Substitutions in a minibinder against a DUF2442 domain-containing protein

The target is a DUF2442 domain-containing protein from Flavobacteriales.

Target sequence: MMTLIWVTKAEYVSDYKINFTFNTGEEVIVNLEQYLDDGIFLKLKKKDYFRNFKLNSWTVEWENGADFSPEFLYSLKPDKELIL

Starting binder sequence: QSLRELFARLFRIAREEKGYSHNPEYPARKIIYILMDEGIEDLAEEVMEVLEEFKNGEISYEELMENVIRLLREYYEAELQ

The two are predicted to dock like this:
């Protein structure tokens, strides 16, 4: 059985960075800048728009319908718990 | 939320949302999250299995979504009996 991952908390940090907490208890800051160059995500390049996200039951979403899957966000961890 | 309203939402996602270029699996995964949130865990698991086949390269995106639509339809029709 596949382990399901979802976002339990999301806090804006700066620029295009959001601090995600997952149901695993892991907390990671993800930089989403490189994923905003296409389609529905283009509007998120405006930082005021990017900052104005909401957390639904499993991930962040924006008013225009853009969202990122929790598994995708989780895959973007640079390291386990960021090397101190 | 009624069963009819829930499945109308799921079918819309399956037919109308496209995978993002960086995340083609997401429409199917979104359906899984919604099913889990609604407590329909057996169907969510079936969709997860088809999604894993897509992630492993065993089926195409088109095949993934055709299978997801079929699973949704079969479940919905069975529940209406």
């Amino acid at each position: 059985m596949m382990t399901l991952i979802w976002v339990t908390k999301a806090e804006y940090v700066s620029d295009y960075k959001i601090n995600f907490t997952f149901n695993t208890g892991e907390e990671v800051i993800v930089n989403l800048e490189q994923y905003l160059d296409d389609g529905i995500f283009l509007k998120l390049k405006k930082k005021d728009y990017f900052r104005n996200f909401k957390l639904n039951s499993w991930t962040v979403e924006w008013e225009n319908g853009a969202d990122f899957s929790p598994e995708f966000l989780y895959s973007l961890k640079p390291d386990k718990e960021l090397i101190l | 939320q009624s069963l009819r309203e829930l499945f109308a939402r799921l079918f819309r996602i399956a037919r109308e949302e496209k995978g993002y270029s960086h995340n083609p699996e997401y429409p199917a995964r979104k359906i899984i999250y919604i099913l889990m949130d609604e407590g329909i865990e057996d169907l969510a698991e079936e969709v997860m299995e088809v999604l894993e086949e897509f992630k492993n390269g065993e089926i195409s995106y088109e095949e993934l979504m055709e299978n997801v639509i079929r699973l949704l339809r079969e479940y919905y029709e069975a529940e209406l009996q």

Every structure and binding effect described here is a computational prediction, not a measurement.

1. With Y26G in helix 2 and K55R in helix 3, the binder is predicted to bind less strongly than its parent, the starting design. Neither can be placed reliably on the target, so no contact explains the decline. Glycine tends to destabilize helices, which may contribute.

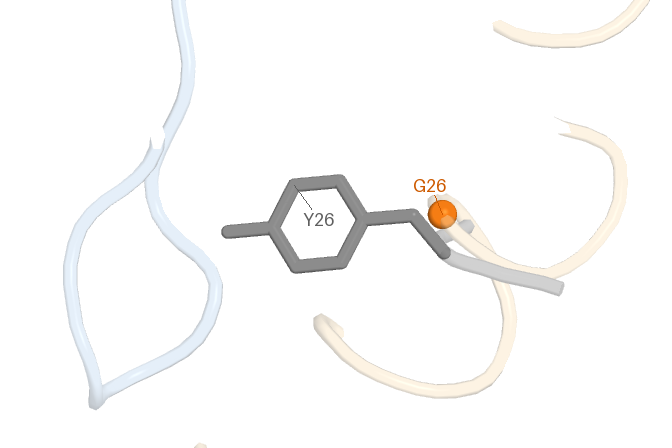
Y26G, with the old binder laid onto the new pose and no target residue near enough to draw; close-ups show the old side chain in gray, the new in orange and target residues in blue. The close-ups each come from a single predicted structure, whose polar contacts are dashed; the discussion ignores those that don't recur across predictions.

2. Taken together, Y33A in helix 2 and E45W in helix 3 appear to disfavor binding in the model. One removes an aromatic ring and the other adds one, but the docking remains uncertain and their effects cannot be separated.

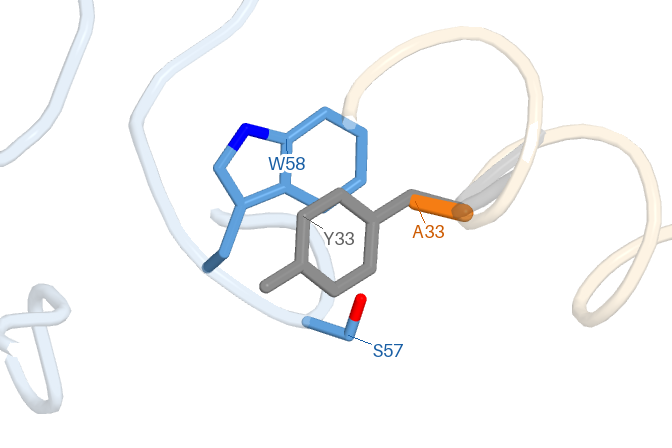
Y33A near target S57 and W58, with the old binder laid onto the new pose.

3. Predicted engagement of the target by the R9K mutant is essentially unchanged. This helix 1 substitution keeps the positive charge, and the binder still has no well-defined position on the target. The starting design remains the parent.

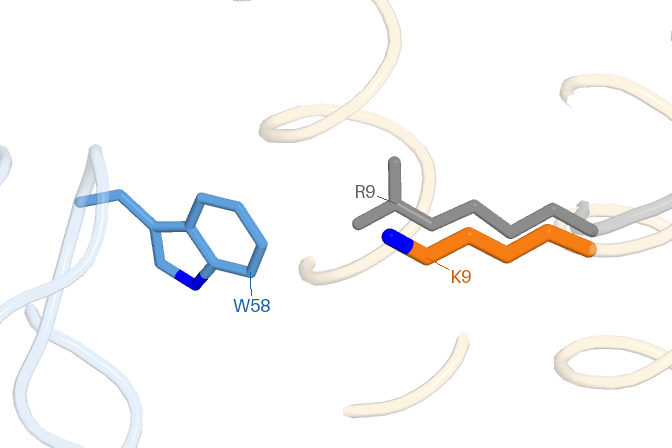
R9K with target W58.

4. The R29Y mutant is predicted to bind the target far more tightly. A defined complex now emerges, in which the new tyrosine in helix 2 lies against target M2 and E71. A flat, uncharged ring probably fits the methionine and the hydrocarbon part of the glutamate better than a flexible arginine does. This mutant becomes the parent.

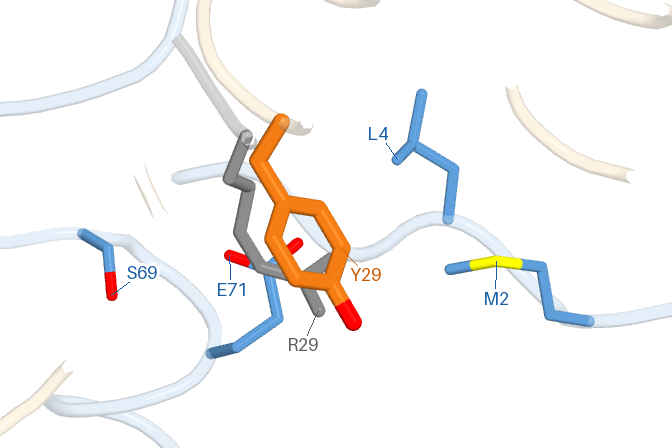
R29Y with target M2, L4, S69 and E71.

5. With Y33A and D37N, both in helix 2, the predicted interaction is severely undermined. In the parent, binder Y33 rests on target L4, W58 and P70 and hydrogen-bonds to E71 and the I5 backbone, while binder D37 hydrogen-bonds to target S57. The mutant has no dependable binding mode. Losing the ring is a plausible cause, although the loss of charge at 37 may also matter.

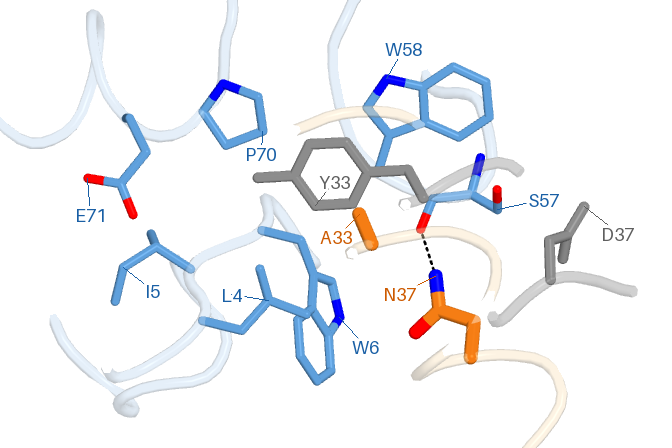
Y33A and D37N with target L4, I5, W6, S57, W58, P70 and E71.

6. For the K30I mutant, modelled binding deteriorates sharply. The parent's lysine in helix 2 only grazes target W58, yet with isoleucine the complex is no longer well defined. So light a contact does not explain the result. The positive charge may be useful against this acidic target, or a branched side chain may fit poorly.

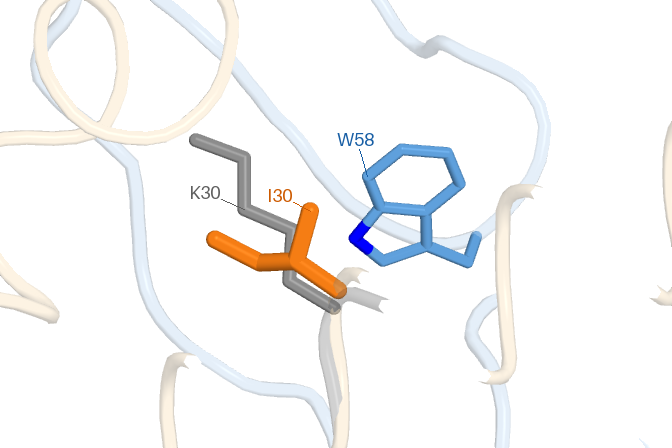
K30I beside target W58, with the mutant laid onto the parent's pose.

7. If the binder carries Y26F and M48A, it is expected to bind much less strongly. Binder Y26 hydrogen-bonds to target W58 and D67 and lies against D67 and S69, while M48 in helix 3 contacts target M2. The mutant cannot be docked with confidence. Phenylalanine lacks the hydroxyl and alanine offers little nonpolar surface, so either loss could be responsible.

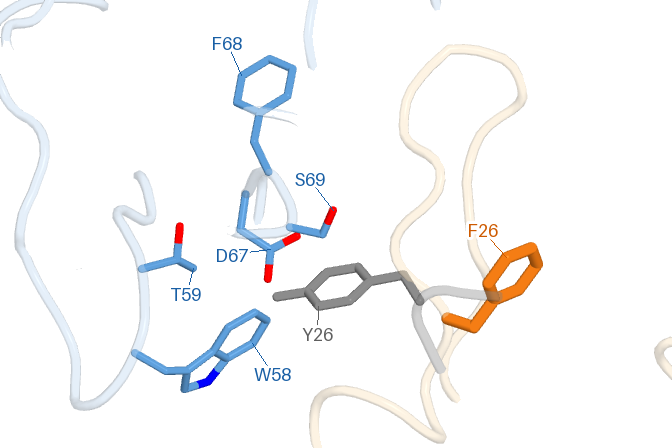
Y26F with target W58, T59, D67, F68 and S69.

8. In combination, Y26I and L51W appear to disfavor binding strongly in the prediction, and again no reliable complex forms. Isoleucine cannot reproduce the tyrosine's hydrogen bonds to target W58 and D67. In helix 3, tryptophan may be too bulky for the place where leucine meets target M2.

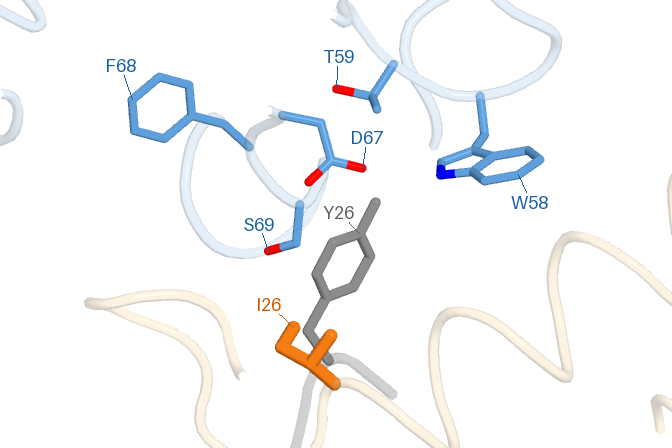
Y26I with target W58, T59, D67, F68 and S69, the mutant laid onto the parent's pose.

9. Predicted engagement intensifies with K18G and N23D, both in the loop between helices 1 and 2. Position 18 makes no lasting target contact in either design, and aspartate at 23 keeps the asparagine's hydrogen bond to target S69 and its contact with F72. The gains lie elsewhere: binder Y26 reaches target F68, and binder K30 forms a salt bridge with target D67. A more pliable loop or a charged hydrogen-bond acceptor may help seat helix 2. Both substitutions are carried into the new parent.

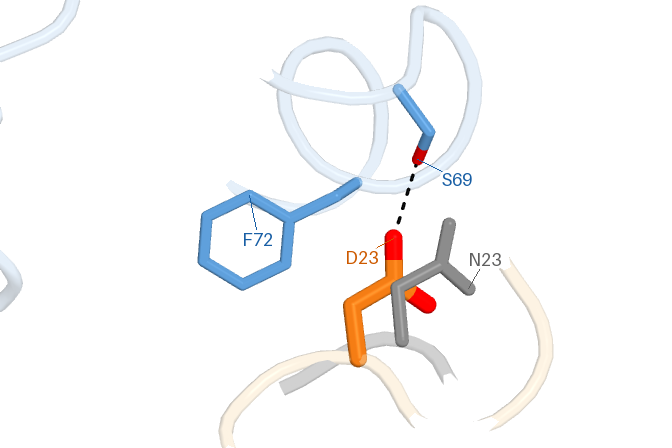
N23D with target S69 and F72.

10. The Y26R, Y33N mutant is predicted to bind more loosely. Arginine at 26 forms a salt bridge with target D67 but gives up the tyrosine's contacts with W58, F68 and S69. Asparagine at 33 touches only target W58. Binder M36 gains a contact with target L4, while binder Y20 loses its packing against D67 and binder Y29 loses M2 and L4. The new charge pair apparently cannot make up for the two rings.

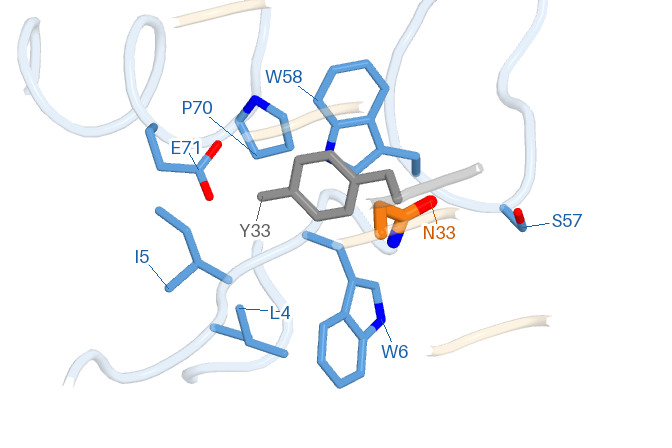
Y33N with target L4, I5, W6, S57, W58, P70 and E71.

11. Owing to Y20L and L51I, the modelled interaction is greatly weakened. In the loop, binder Y20 lies against target F41 and D67 and hydrogen-bonds to D67, whereas leucine retains only F41. Isoleucine at 51 still meets target M2. The lost link to D67 is the more visible explanation, though the altered shape at 51 cannot be excluded.

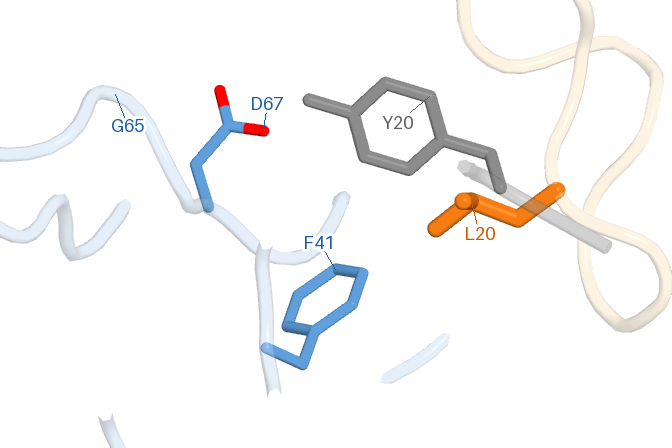
Y20L with target F41, G65 and D67.

12. For the R15E mutant, predicted binding stays about the same. Neither side chain at this helix 1 position keeps in contact with the target, which probably explains why reversing the charge is tolerated. The parent is retained.

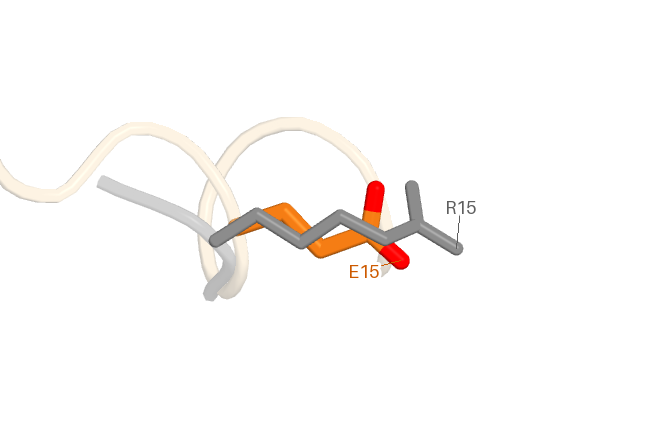
R15E, with no target residue near enough to draw.

13. If the binder is given D23M and E52I, it is expected to bind far less strongly. Methionine at 23 touches target E71 and F72 but forfeits the hydrogen bond to S69. In helix 3, binder E52 contacts target M1 and hydrogen-bonds to its backbone, whereas isoleucine meets M2 instead. Both substitutions trade a hydrogen bond for nonpolar contact, apparently a poor exchange here.

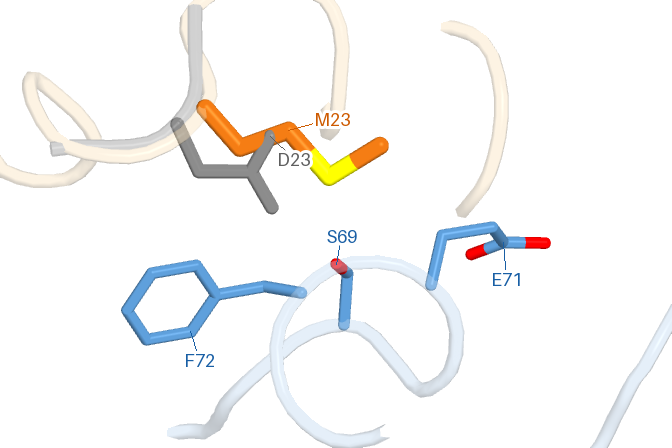
D23M with target S69, E71 and F72.

14. As a pair, H22F and Y33F appear to disfavor modelled binding heavily. In the loop, binder H22 touches target Y35, F41, F68 and F72, and phenylalanine keeps only Y35 and F72. At 33, the ring still covers target L4, W58 and P70 and adds W6, but loses E71 and the hydrogen bond to the I5 backbone. This suggests a role for the hydroxyl, although the change at 22 confounds the comparison.

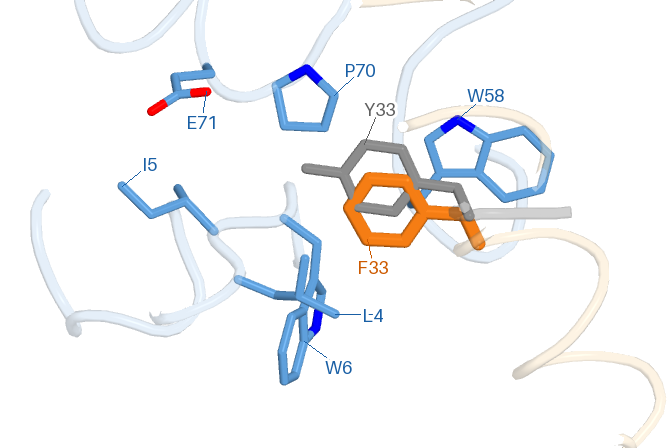
Y33F with target L4, I5, W6, W58, P70 and E71.

15. Engagement of the target is predicted to strengthen with S21P and K55L. Proline in the loop only brushes target D38, as serine did, and leucine in helix 3 makes a faint new contact with target M2. Binder H22 meanwhile loses target F41 and F68, so the contacts do not readily explain the gain. Proline may stiffen the loop in a useful shape. This mutant becomes the parent.

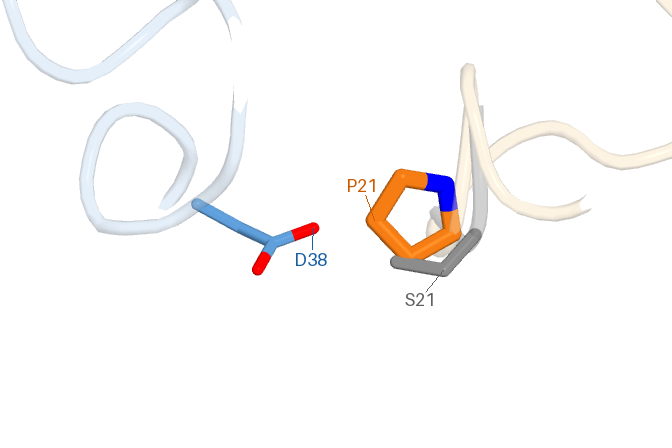
S21P with target D38.

16. The D23V, I34F mutant is predicted to bind much more loosely. Valine keeps target F72 but, like methionine, cannot hydrogen-bond to S69. Phenylalanine at 34 in helix 2 still meets target W58, but binder Y33 no longer rests on target E71, and binder M48 loses target L4. The missing hydrogen bond, or a shift forced by the larger ring, could account for the decline.

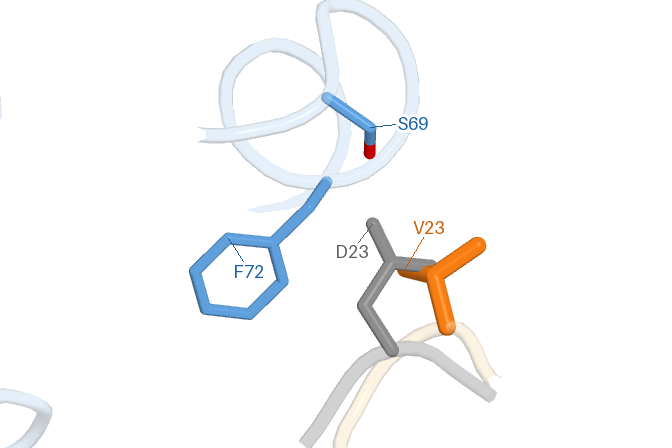
D23V with target S69 and F72.

17. With I32W and E52Q, the computed interaction is badly undermined. Isoleucine at 32 in helix 2 only skims target M2 and L4, while tryptophan presses against L4. Glutamine at 52 loosens the glutamate's contact with target M1 and M2. Binder Y33 also loses its hydrogen bond and packing with target E71, and binder I34 loses target W58. The tryptophan may wedge helix 2 out of place, but its effect is not isolated.

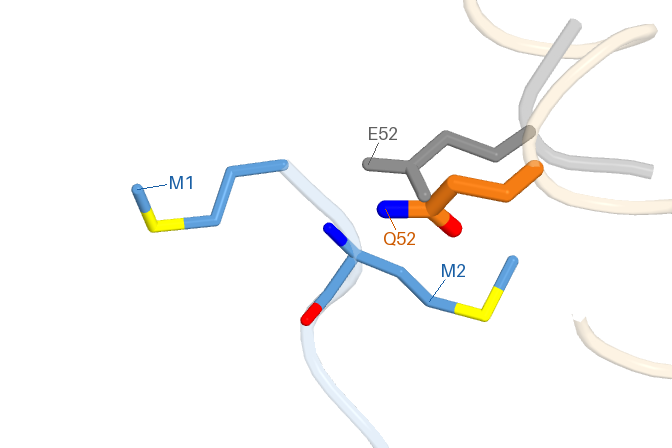
E52Q with target M1 and M2.

18. For the Y33A mutant, predicted binding deteriorates drastically. Alanine can neither cover target L4, W58, P70 and E71 nor hydrogen-bond to E71 and the I5 backbone, and the binder no longer settles into a clear position. With no accompanying substitution, the loss can be assigned to position 33.

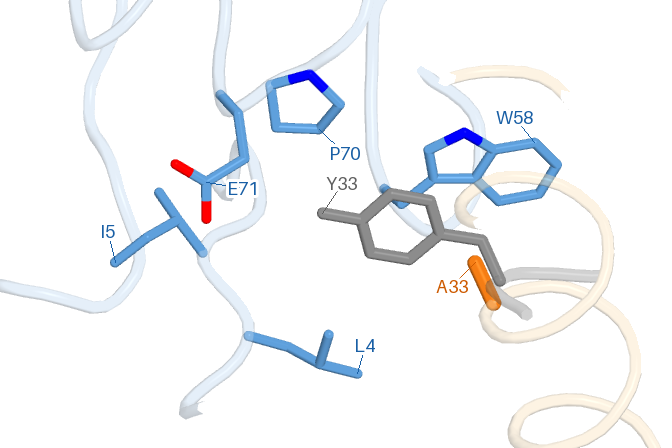
Y33A with target L4, I5, W58, P70 and E71.

The best design is mutant 15, which carries K18G, S21P, N23D, R29Y and K55L. It has a confidently modelled interface and is predicted to bind far better than the starting design.

Final binder sequence: QSLRELFARLFRIAREEGGYPHDPEYPAYKIIYILMDEGIEDLAEEVMEVLEEFLNGEISYEELMENVIRLLREYYEAELQ

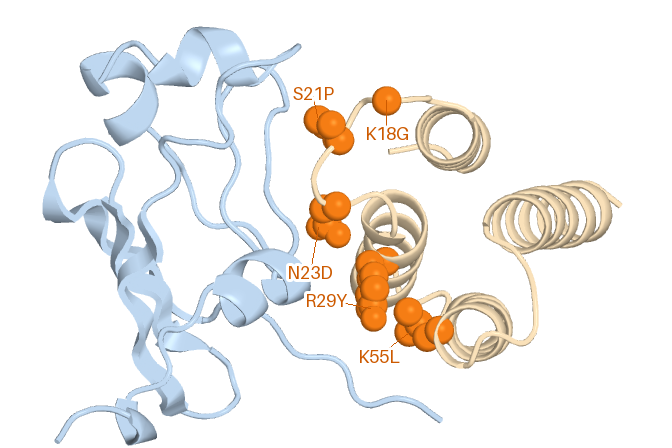
The final complex, with the target in pale blue, the binder in pale orange and side chains that differ from the start as orange spheres.

The predictions favor a binder that combines aromatic packing with hydrogen bonds along helix 2. Single substitutions support tyrosine at 29, against target M2, L4 and E71; tyrosine at 33, across target L4, W58, P70 and E71; and lysine at 30, which lies on target W58 and pairs with D67. Binder I34 and D37 extend this face to target W58 and S57.

Paired substitutions give less direct support for tyrosines at 20 and 26, both hydrogen-bonded to target D67, and for histidine at 22, beside target Y35 and F72. Position 23 appears to need a small polar side chain that can hydrogen-bond to target S69, and the best loop also has glycine at 18 and proline at 21. In helix 3, binder M48, L51 and E52 cover the target's N-terminal residues, with medium-sized nonpolar side chains favored at 48 and 51 and glutamate at 52.

The predictions argue against removing the interface tyrosines or their hydroxyls, and against making positions 23, 30 or 52 nonpolar. Larger rings at 32, 34 and 51 also warrant caution, although each appears only alongside another substitution. Helix 1 positions 9 and 15 seem indifferent to the changes tried.